Minibinder variants against enamine deaminase RidA

The target is the bacterial enamine deaminase RidA.

Target sequence: MIGTRIFTGSPYEDRAGYARAVVADGWVFVSGTTGFDARDFSFPEDVETQCENCFRNIAWALGQAGAGLEHLVRVVIYVTSQAEFERIVPIIRRHCDAARPANTTIFAQLVQPHMRVEIEATARLPVAAASA

Starting binder sequence: GRPRRELDLDSVSLDNFRPSENAKAFLGMLADYAKQFLEEGSESALWSLIIAMSDVTHRNVLIALKYMIREHGISLEEVERLYDAMM

All structures and binding changes described here are a computational model's predictions, not experimental observations.

Trial 1. Q: Is F26R with W47R predicted to be a gain-of-affinity change? A: No, it reduces predicted affinity, and the starting design remains the baseline. In binder helix 1, Phe26 rests against target Phe36, Ser42 and Phe43; arginine gives up Phe36 and adds a hydrogen bond to target His114. In helix 2, Trp47 lies against target Tyr12 and Arg15, whereas its replacement finds no lasting partner. Losing aromatic packing probably costs more than the new bond repays, though either change could be responsible.

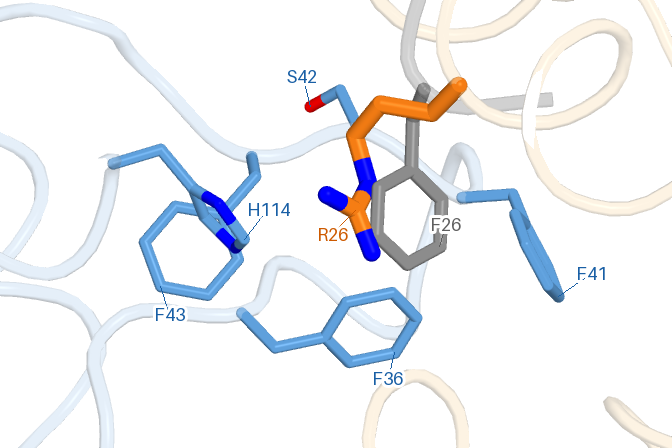
F26R near target Phe36, Ser42, Phe43 and His114, with the old side chain gray, the new one orange and target residues blue. Dashes in these pictures mark polar contacts in a single prediction; some don't hold up in repeat predictions, and the text doesn't count them.

Trial 2. Q: Is predicted binding lower or higher after M87F? A: Higher, and M87F joins the baseline. Met87, the binder's last residue, touches only target Pro11. Phenylalanine extends that contact to Ser10 and Asp14, suggesting that a broad ring covers this surface better than a slender chain. Elsewhere, binder Arg2 meets target Phe7, while binder Val61 leaves target Pro11.

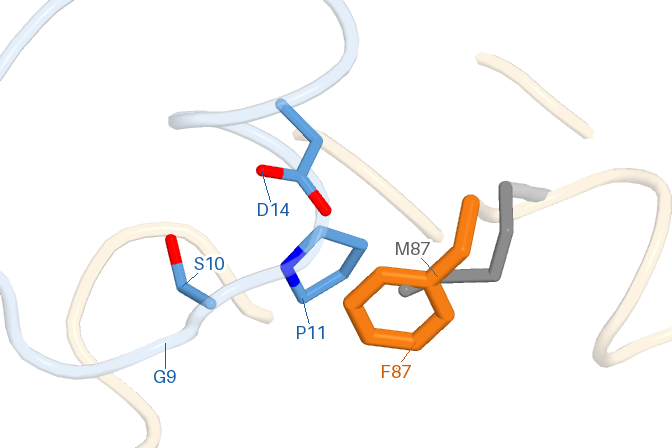
M87F beside target Ser10, Pro11 and Asp14.

Trial 3. Q: Is V56Q with H58M predicted to strengthen or weaken binding? A: Predicted to weaken it, so neither change is kept. Binder loop residue Val56 touches target Phe36 and Phe41; glutamine keeps Phe36, loses Phe41 and gains a backbone hydrogen bond to target Thr8. In helix 3, Met58 preserves histidine's backbone bond to Thr8 and contact with target Gly9. Binder Met53 also leaves target Pro11. Reduced nonpolar packing may explain the decline, but the two changes cannot be separated.

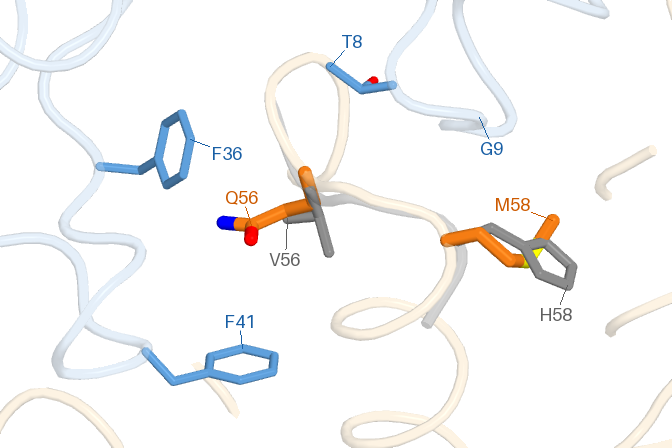
V56Q and H58M with target Thr8, Gly9, Phe36 and Phe41.

Trial 4. Q: Does F26Y with I50K bring a gain in predicted affinity? A: No, predicted affinity falls sharply, and the baseline stands. Binder Tyr26 keeps all of phenylalanine's partners. In helix 2, Ile50 nestles against target Pro11, Tyr12 and Arg15; lysine loses Tyr12 and puts a positive charge near Arg15. Repulsion and poorer packing are plausible causes, although a cost from tyrosine's hydroxyl cannot be excluded.

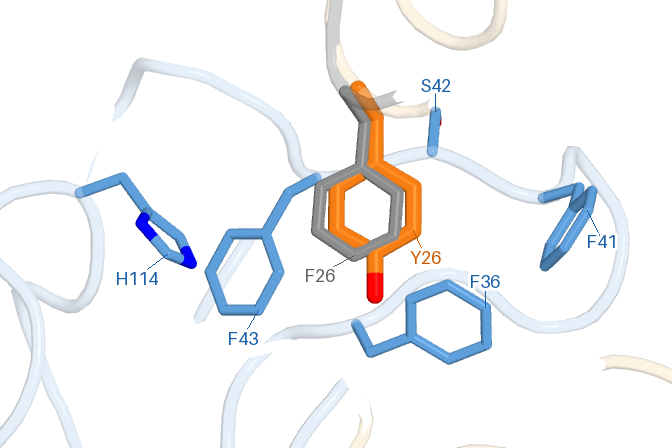
F26Y among target Phe36, Phe41, Ser42 and Phe43.

Trial 5. Q: Is computed binding lower or higher after R2K and Y33R? A: Neither; it is essentially the same, and the pair is not kept. Near the binder's N-terminus, lysine reproduces arginine's contact with target Phe7 and salt bridge to Asp14, as suits another long, positive side chain. In helix 1, Arg33 hydrogen-bonds to target Gln112, which tyrosine only grazes. The new bond brings no evident benefit, perhaps because water competes for it.

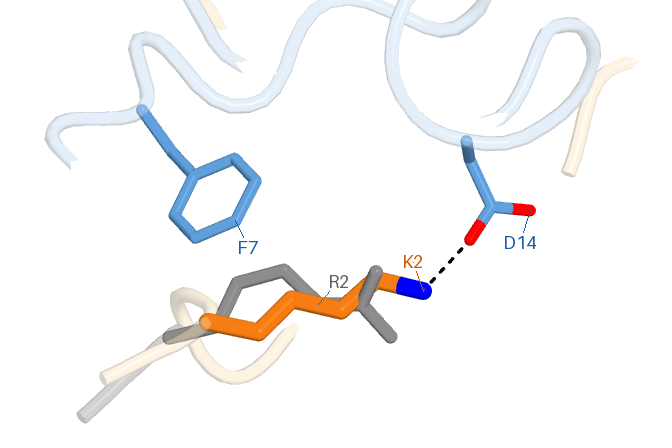
R2K beside target Phe7 and Asp14.

Trial 6. Q: Is S20K with I50F predicted to strengthen or weaken binding? A: Predicted to weaken it, leaving the baseline as it is. Binder loop residue Ser20 hydrogen-bonds to target Asp40, but lysine makes no stable contact despite its complementary charge. Binder Phe50 keeps isoleucine's partners, while binder Phe26 and Phe87 lose target Ser42 and Asp14, respectively. Either larger side chain might disturb the fit.

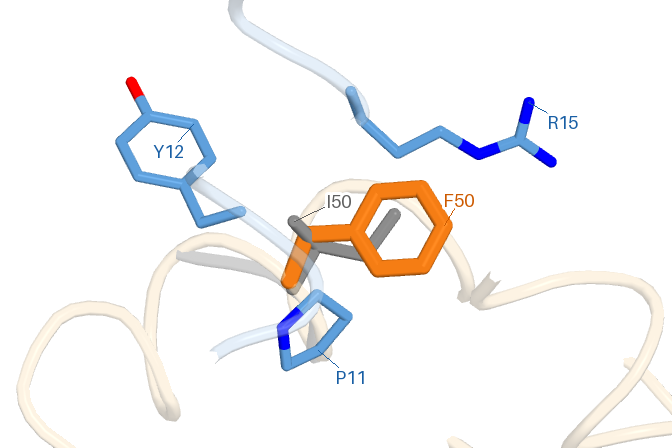
I50F against target Pro11, Tyr12 and Arg15.

Trial 7. Q: Is S54M with N60V predicted to be a gain-of-affinity change? A: Yes, predicted affinity improves, and both changes enter the baseline. In the binder loop after helix 2, Met54 keeps serine's backbone bond to target Ser10 and contact with Tyr12, but loses the bond to Tyr18. In helix 3, Val60 touches target Phe36 and Phe41, where asparagine reaches only Phe41. Binder Val56 and His58 gain hydrogen bonds to target Thr8 and Gly9. Better packing against the rings may help, but neither change can be credited alone.

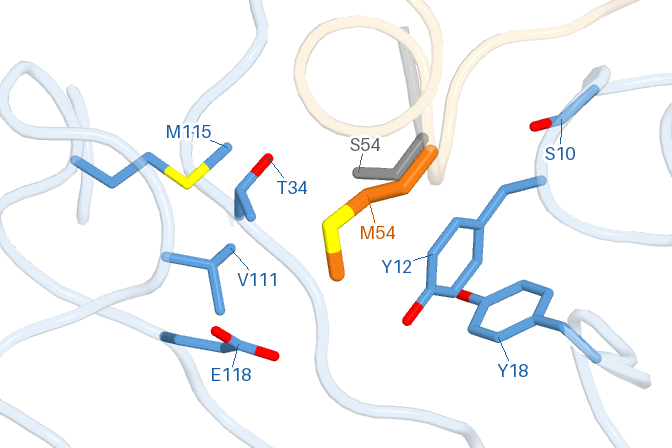
S54M near target Ser10, Tyr12, Tyr18 and Thr34.

Trial 8. Q: Is predicted binding lower or higher after S20H? A: Much lower, so serine stays. Binder Ser20 hydrogen-bonds to target Asp40, whereas the histidine variant cannot be placed reliably on the target, leaving its contacts unknown. This single change shows that the position is sensitive, possibly because a ring cannot fit where a small hydroxyl does.

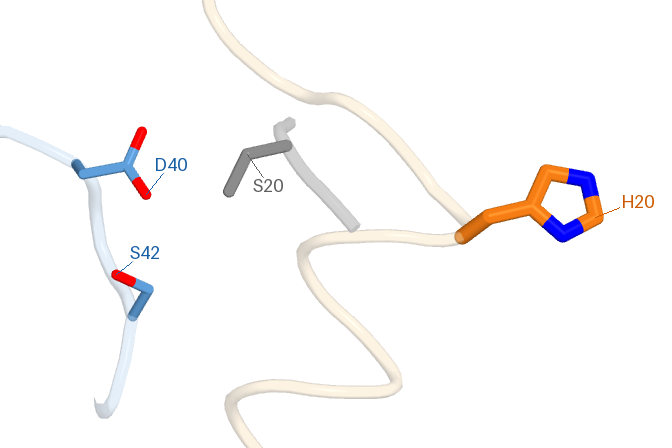
S20H, laid onto the baseline's pose, beside target Asp40 and Ser42.

Trial 9. Q: Is the V56M variant predicted to strengthen or weaken binding? A: Neither; predicted binding stays about the same, and valine is retained. Both binder residues touch target Phe36 and bond to target Thr8 through the backbone, which needs no particular side chain. Binder Met86 gains contact with target Pro11, without an apparent advantage.

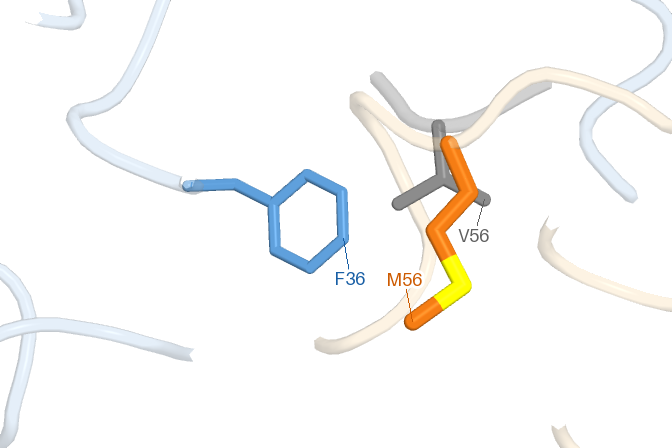
V56M next to target Phe36.

Trial 10. Q: Does L46M with A52K raise modelled affinity? A: No, it reduces modelled affinity, and both changes are dropped. In binder helix 2, residue 46 only brushes target Arg15 in either form. Ala52 skims target Gln112, while lysine lies against target His114 and hydrogen-bonds to it. However, binder Met29 loses His114, and binder His58 loses its bond to target Gly9. The lysine may be displacing an existing contact to make its own.

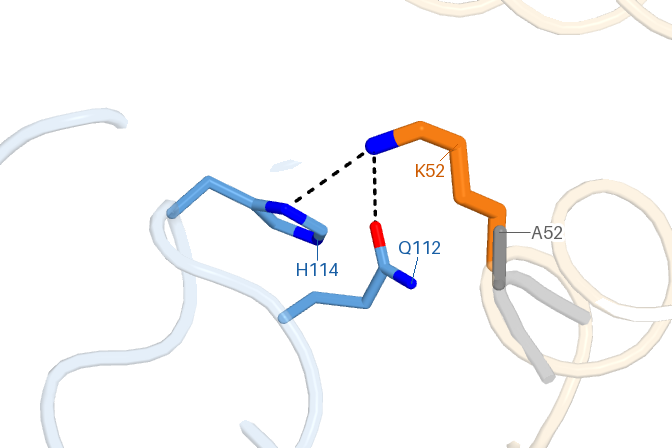
A52K near target Gln112 and His114.

Trial 11. Q: Is computed binding lower or higher after A52R and F87V? A: Lower, so the baseline holds. Unlike alanine, binder Arg52 presses against and hydrogen-bonds to target Gln112 and His114, but binder Met29 and His58 suffer the same losses as with lysine, and binder Phe26 leaves target Phe43. At the binder's tail, Val87 keeps target Pro11 and trades Ser10 for Asp14. Crowding at position 52, the missing ring at 87, or both could outweigh the added bonds.

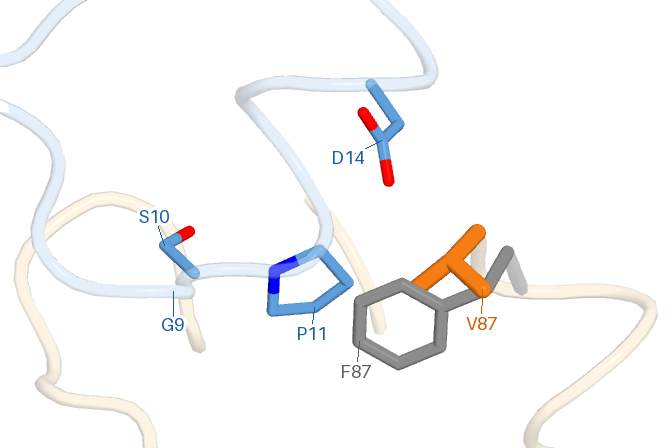
F87V beside target Ser10, Pro11 and Asp14.

Trial 12. Q: Is S20L with A85L predicted to strengthen or weaken binding? A: Predicted to weaken it greatly, and neither change is kept. In the baseline, binder Ser20 bonds to target Asp40, and the backbone of Ala85 in helix 4 bonds to target Arg15. The variant has no dependable bound arrangement from which to read contacts. Given S20H, bulk at position 20 is a reasonable suspect, though A85L may contribute.

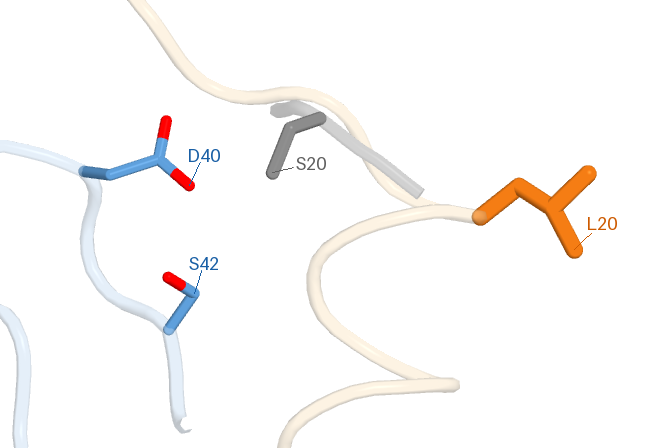
S20L, laid onto the baseline's pose, beside target Asp40 and Ser42.

Trial 13. Q: Is V56S with V60S predicted to be a gain-of-affinity change? A: No, predicted affinity is essentially unchanged, and both valines stay. Binder Ser56 keeps target Thr8 and Phe36, while Ser60 holds Phe41 but loses Phe36. New contacts from binder Phe17, Asn22 and Phe26 may offset this and other losses. Binder Ser20 also loses its bond to target Asp40, hinting that its small size matters more than that bond.

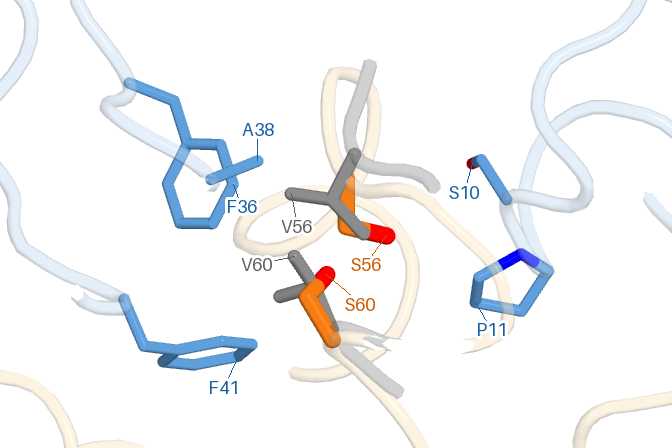
V56S and V60S near target Phe36, Ala38 and Phe41.

Trial 14. Q: Is predicted binding lower or higher after F26S and I50Y? A: Far lower, and the pair is discarded. Binder Ser26 exchanges phenylalanine's packing against target Phe36 and Phe43 for a hydrogen bond to the Phe43 backbone. Binder Tyr50 keeps isoleucine's partners, but binder Ala85 loses its bond to target Arg15. Removing a ring from the aromatic cluster probably hurts, and extra bulk at position 50 may add to the cost.

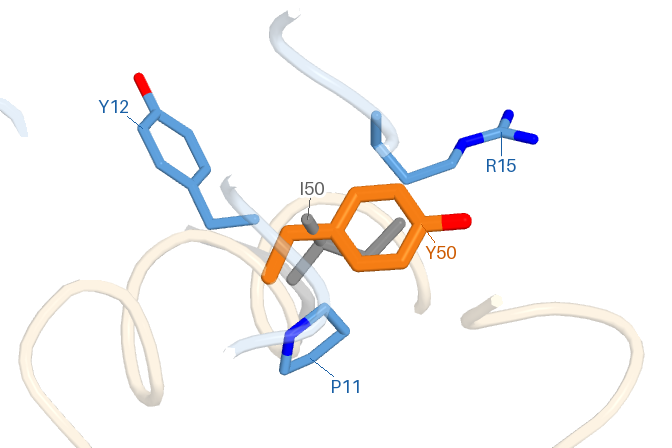
I50Y against target Pro11, Tyr12 and Arg15.

Trial 15. Q: Is the V56L variant predicted to strengthen or weaken binding? A: Neither; predicted binding is about the same, so the baseline keeps valine. Binder Leu56 makes the same backbone bond to target Thr8 and the same contact with Phe36. As with methionine, a longer nonpolar chain seems to find nothing more to grip.

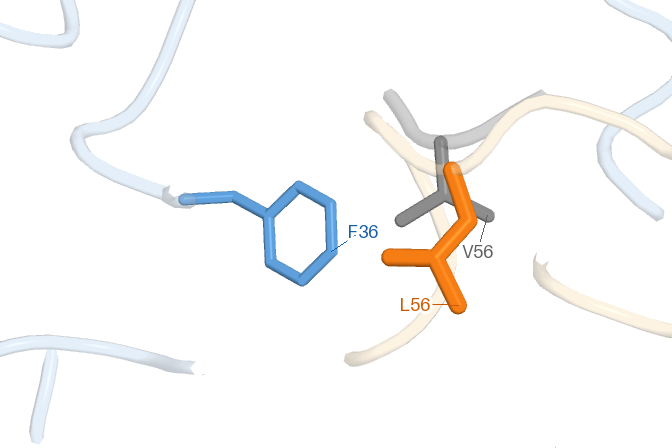
V56L next to target Phe36.

Trial 16. Q: Does S20R with D55Y bring a gain in computed affinity? A: No, it reduces computed affinity, and the baseline is unchanged. Binder loop residue Asp55 forms a salt bridge with target Arg20 and hydrogen-bonds to the side chain and backbone of target Thr34. Tyrosine loses these bonds and simply leans on target Arg20 and Thr33. The arginine at binder position 20 loses serine's bond to target Asp40 and finds no firm substitute. Lost charge pairing and added bulk are both plausible causes.

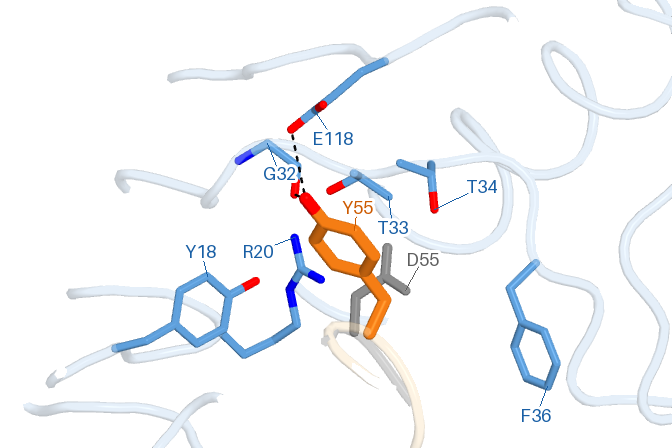
D55Y among target Arg20, Thr33, Thr34 and Phe36.

Trial 17. Q: Is predicted binding lower or higher after N22S and V60H? A: Higher, and both changes are carried forward. In binder helix 1, residue 22 only grazes the target loop around Ser42 in either form. Binder His60 keeps valine's contacts with target Phe36 and Phe41, reaches Ala38 and hydrogen-bonds to its backbone. Binder Arg5 also gains a salt bridge to target Glu13. A ring that both packs and bonds is the likelier source of the gain, though V60H is not tested alone.

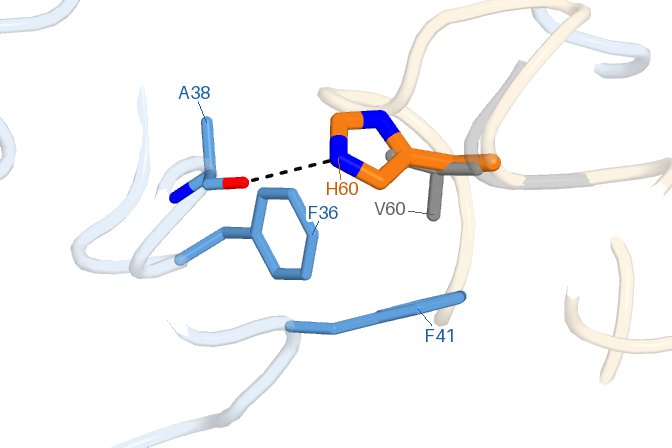
V60H beside target Phe36, Ala38 and Phe41.

The best design overall comes from trial 17 and carries N22S, S54M, N60H (by way of valine) and M87F. It is predicted to bind far better than the starting design, and its interface is modelled with confidence.

Final binder sequence: GRPRRELDLDSVSLDNFRPSESAKAFLGMLADYAKQFLEEGSESALWSLIIAMMDVTHRHVLIALKYMIREHGISLEEVERLYDAMF

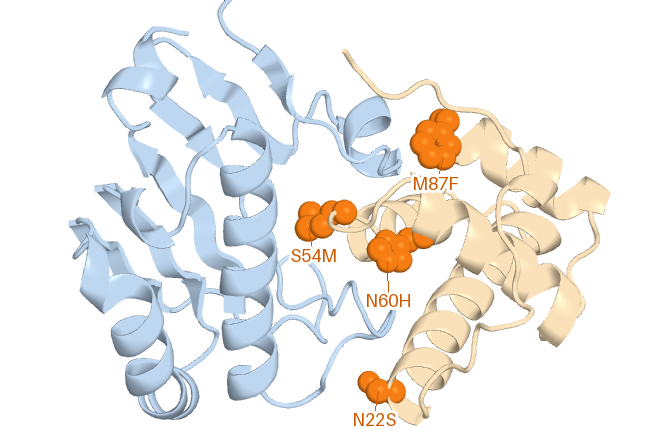
The whole final complex, with the target pale blue, the binder pale orange and side chains that differ from the start as orange spheres.

The predictions favor a binder that covers two patches of this target. Around target Phe36, Phe41 and Phe43, they favor phenylalanine at binder position 26, supported by nonpolar Phe17, Leu27 and Ile63, and probably a ring capable of hydrogen bonding at 60. Along target Ser10 to Arg15, they favor phenylalanine at binder position 87, the only gain traced to a single change, and appear to prefer tryptophan at 47 and isoleucine at 50.

They also favor keeping binder Asp55 paired with target Arg20 and Thr34, preserving the neighboring backbone bonds to target Thr8 and Ser10, and leaving a small serine at binder position 20. Binder position 56 accepts valine, methionine or leucine about equally.

The clearest thing to avoid is bulk at binder position 20. Paired changes also argue against lysine or aromatic rings at 50, long positive side chains at 52, and replacing the binder's Phe26, Trp47 or Asp55. An extra hydrogen bond appears most useful when the existing packing around it survives.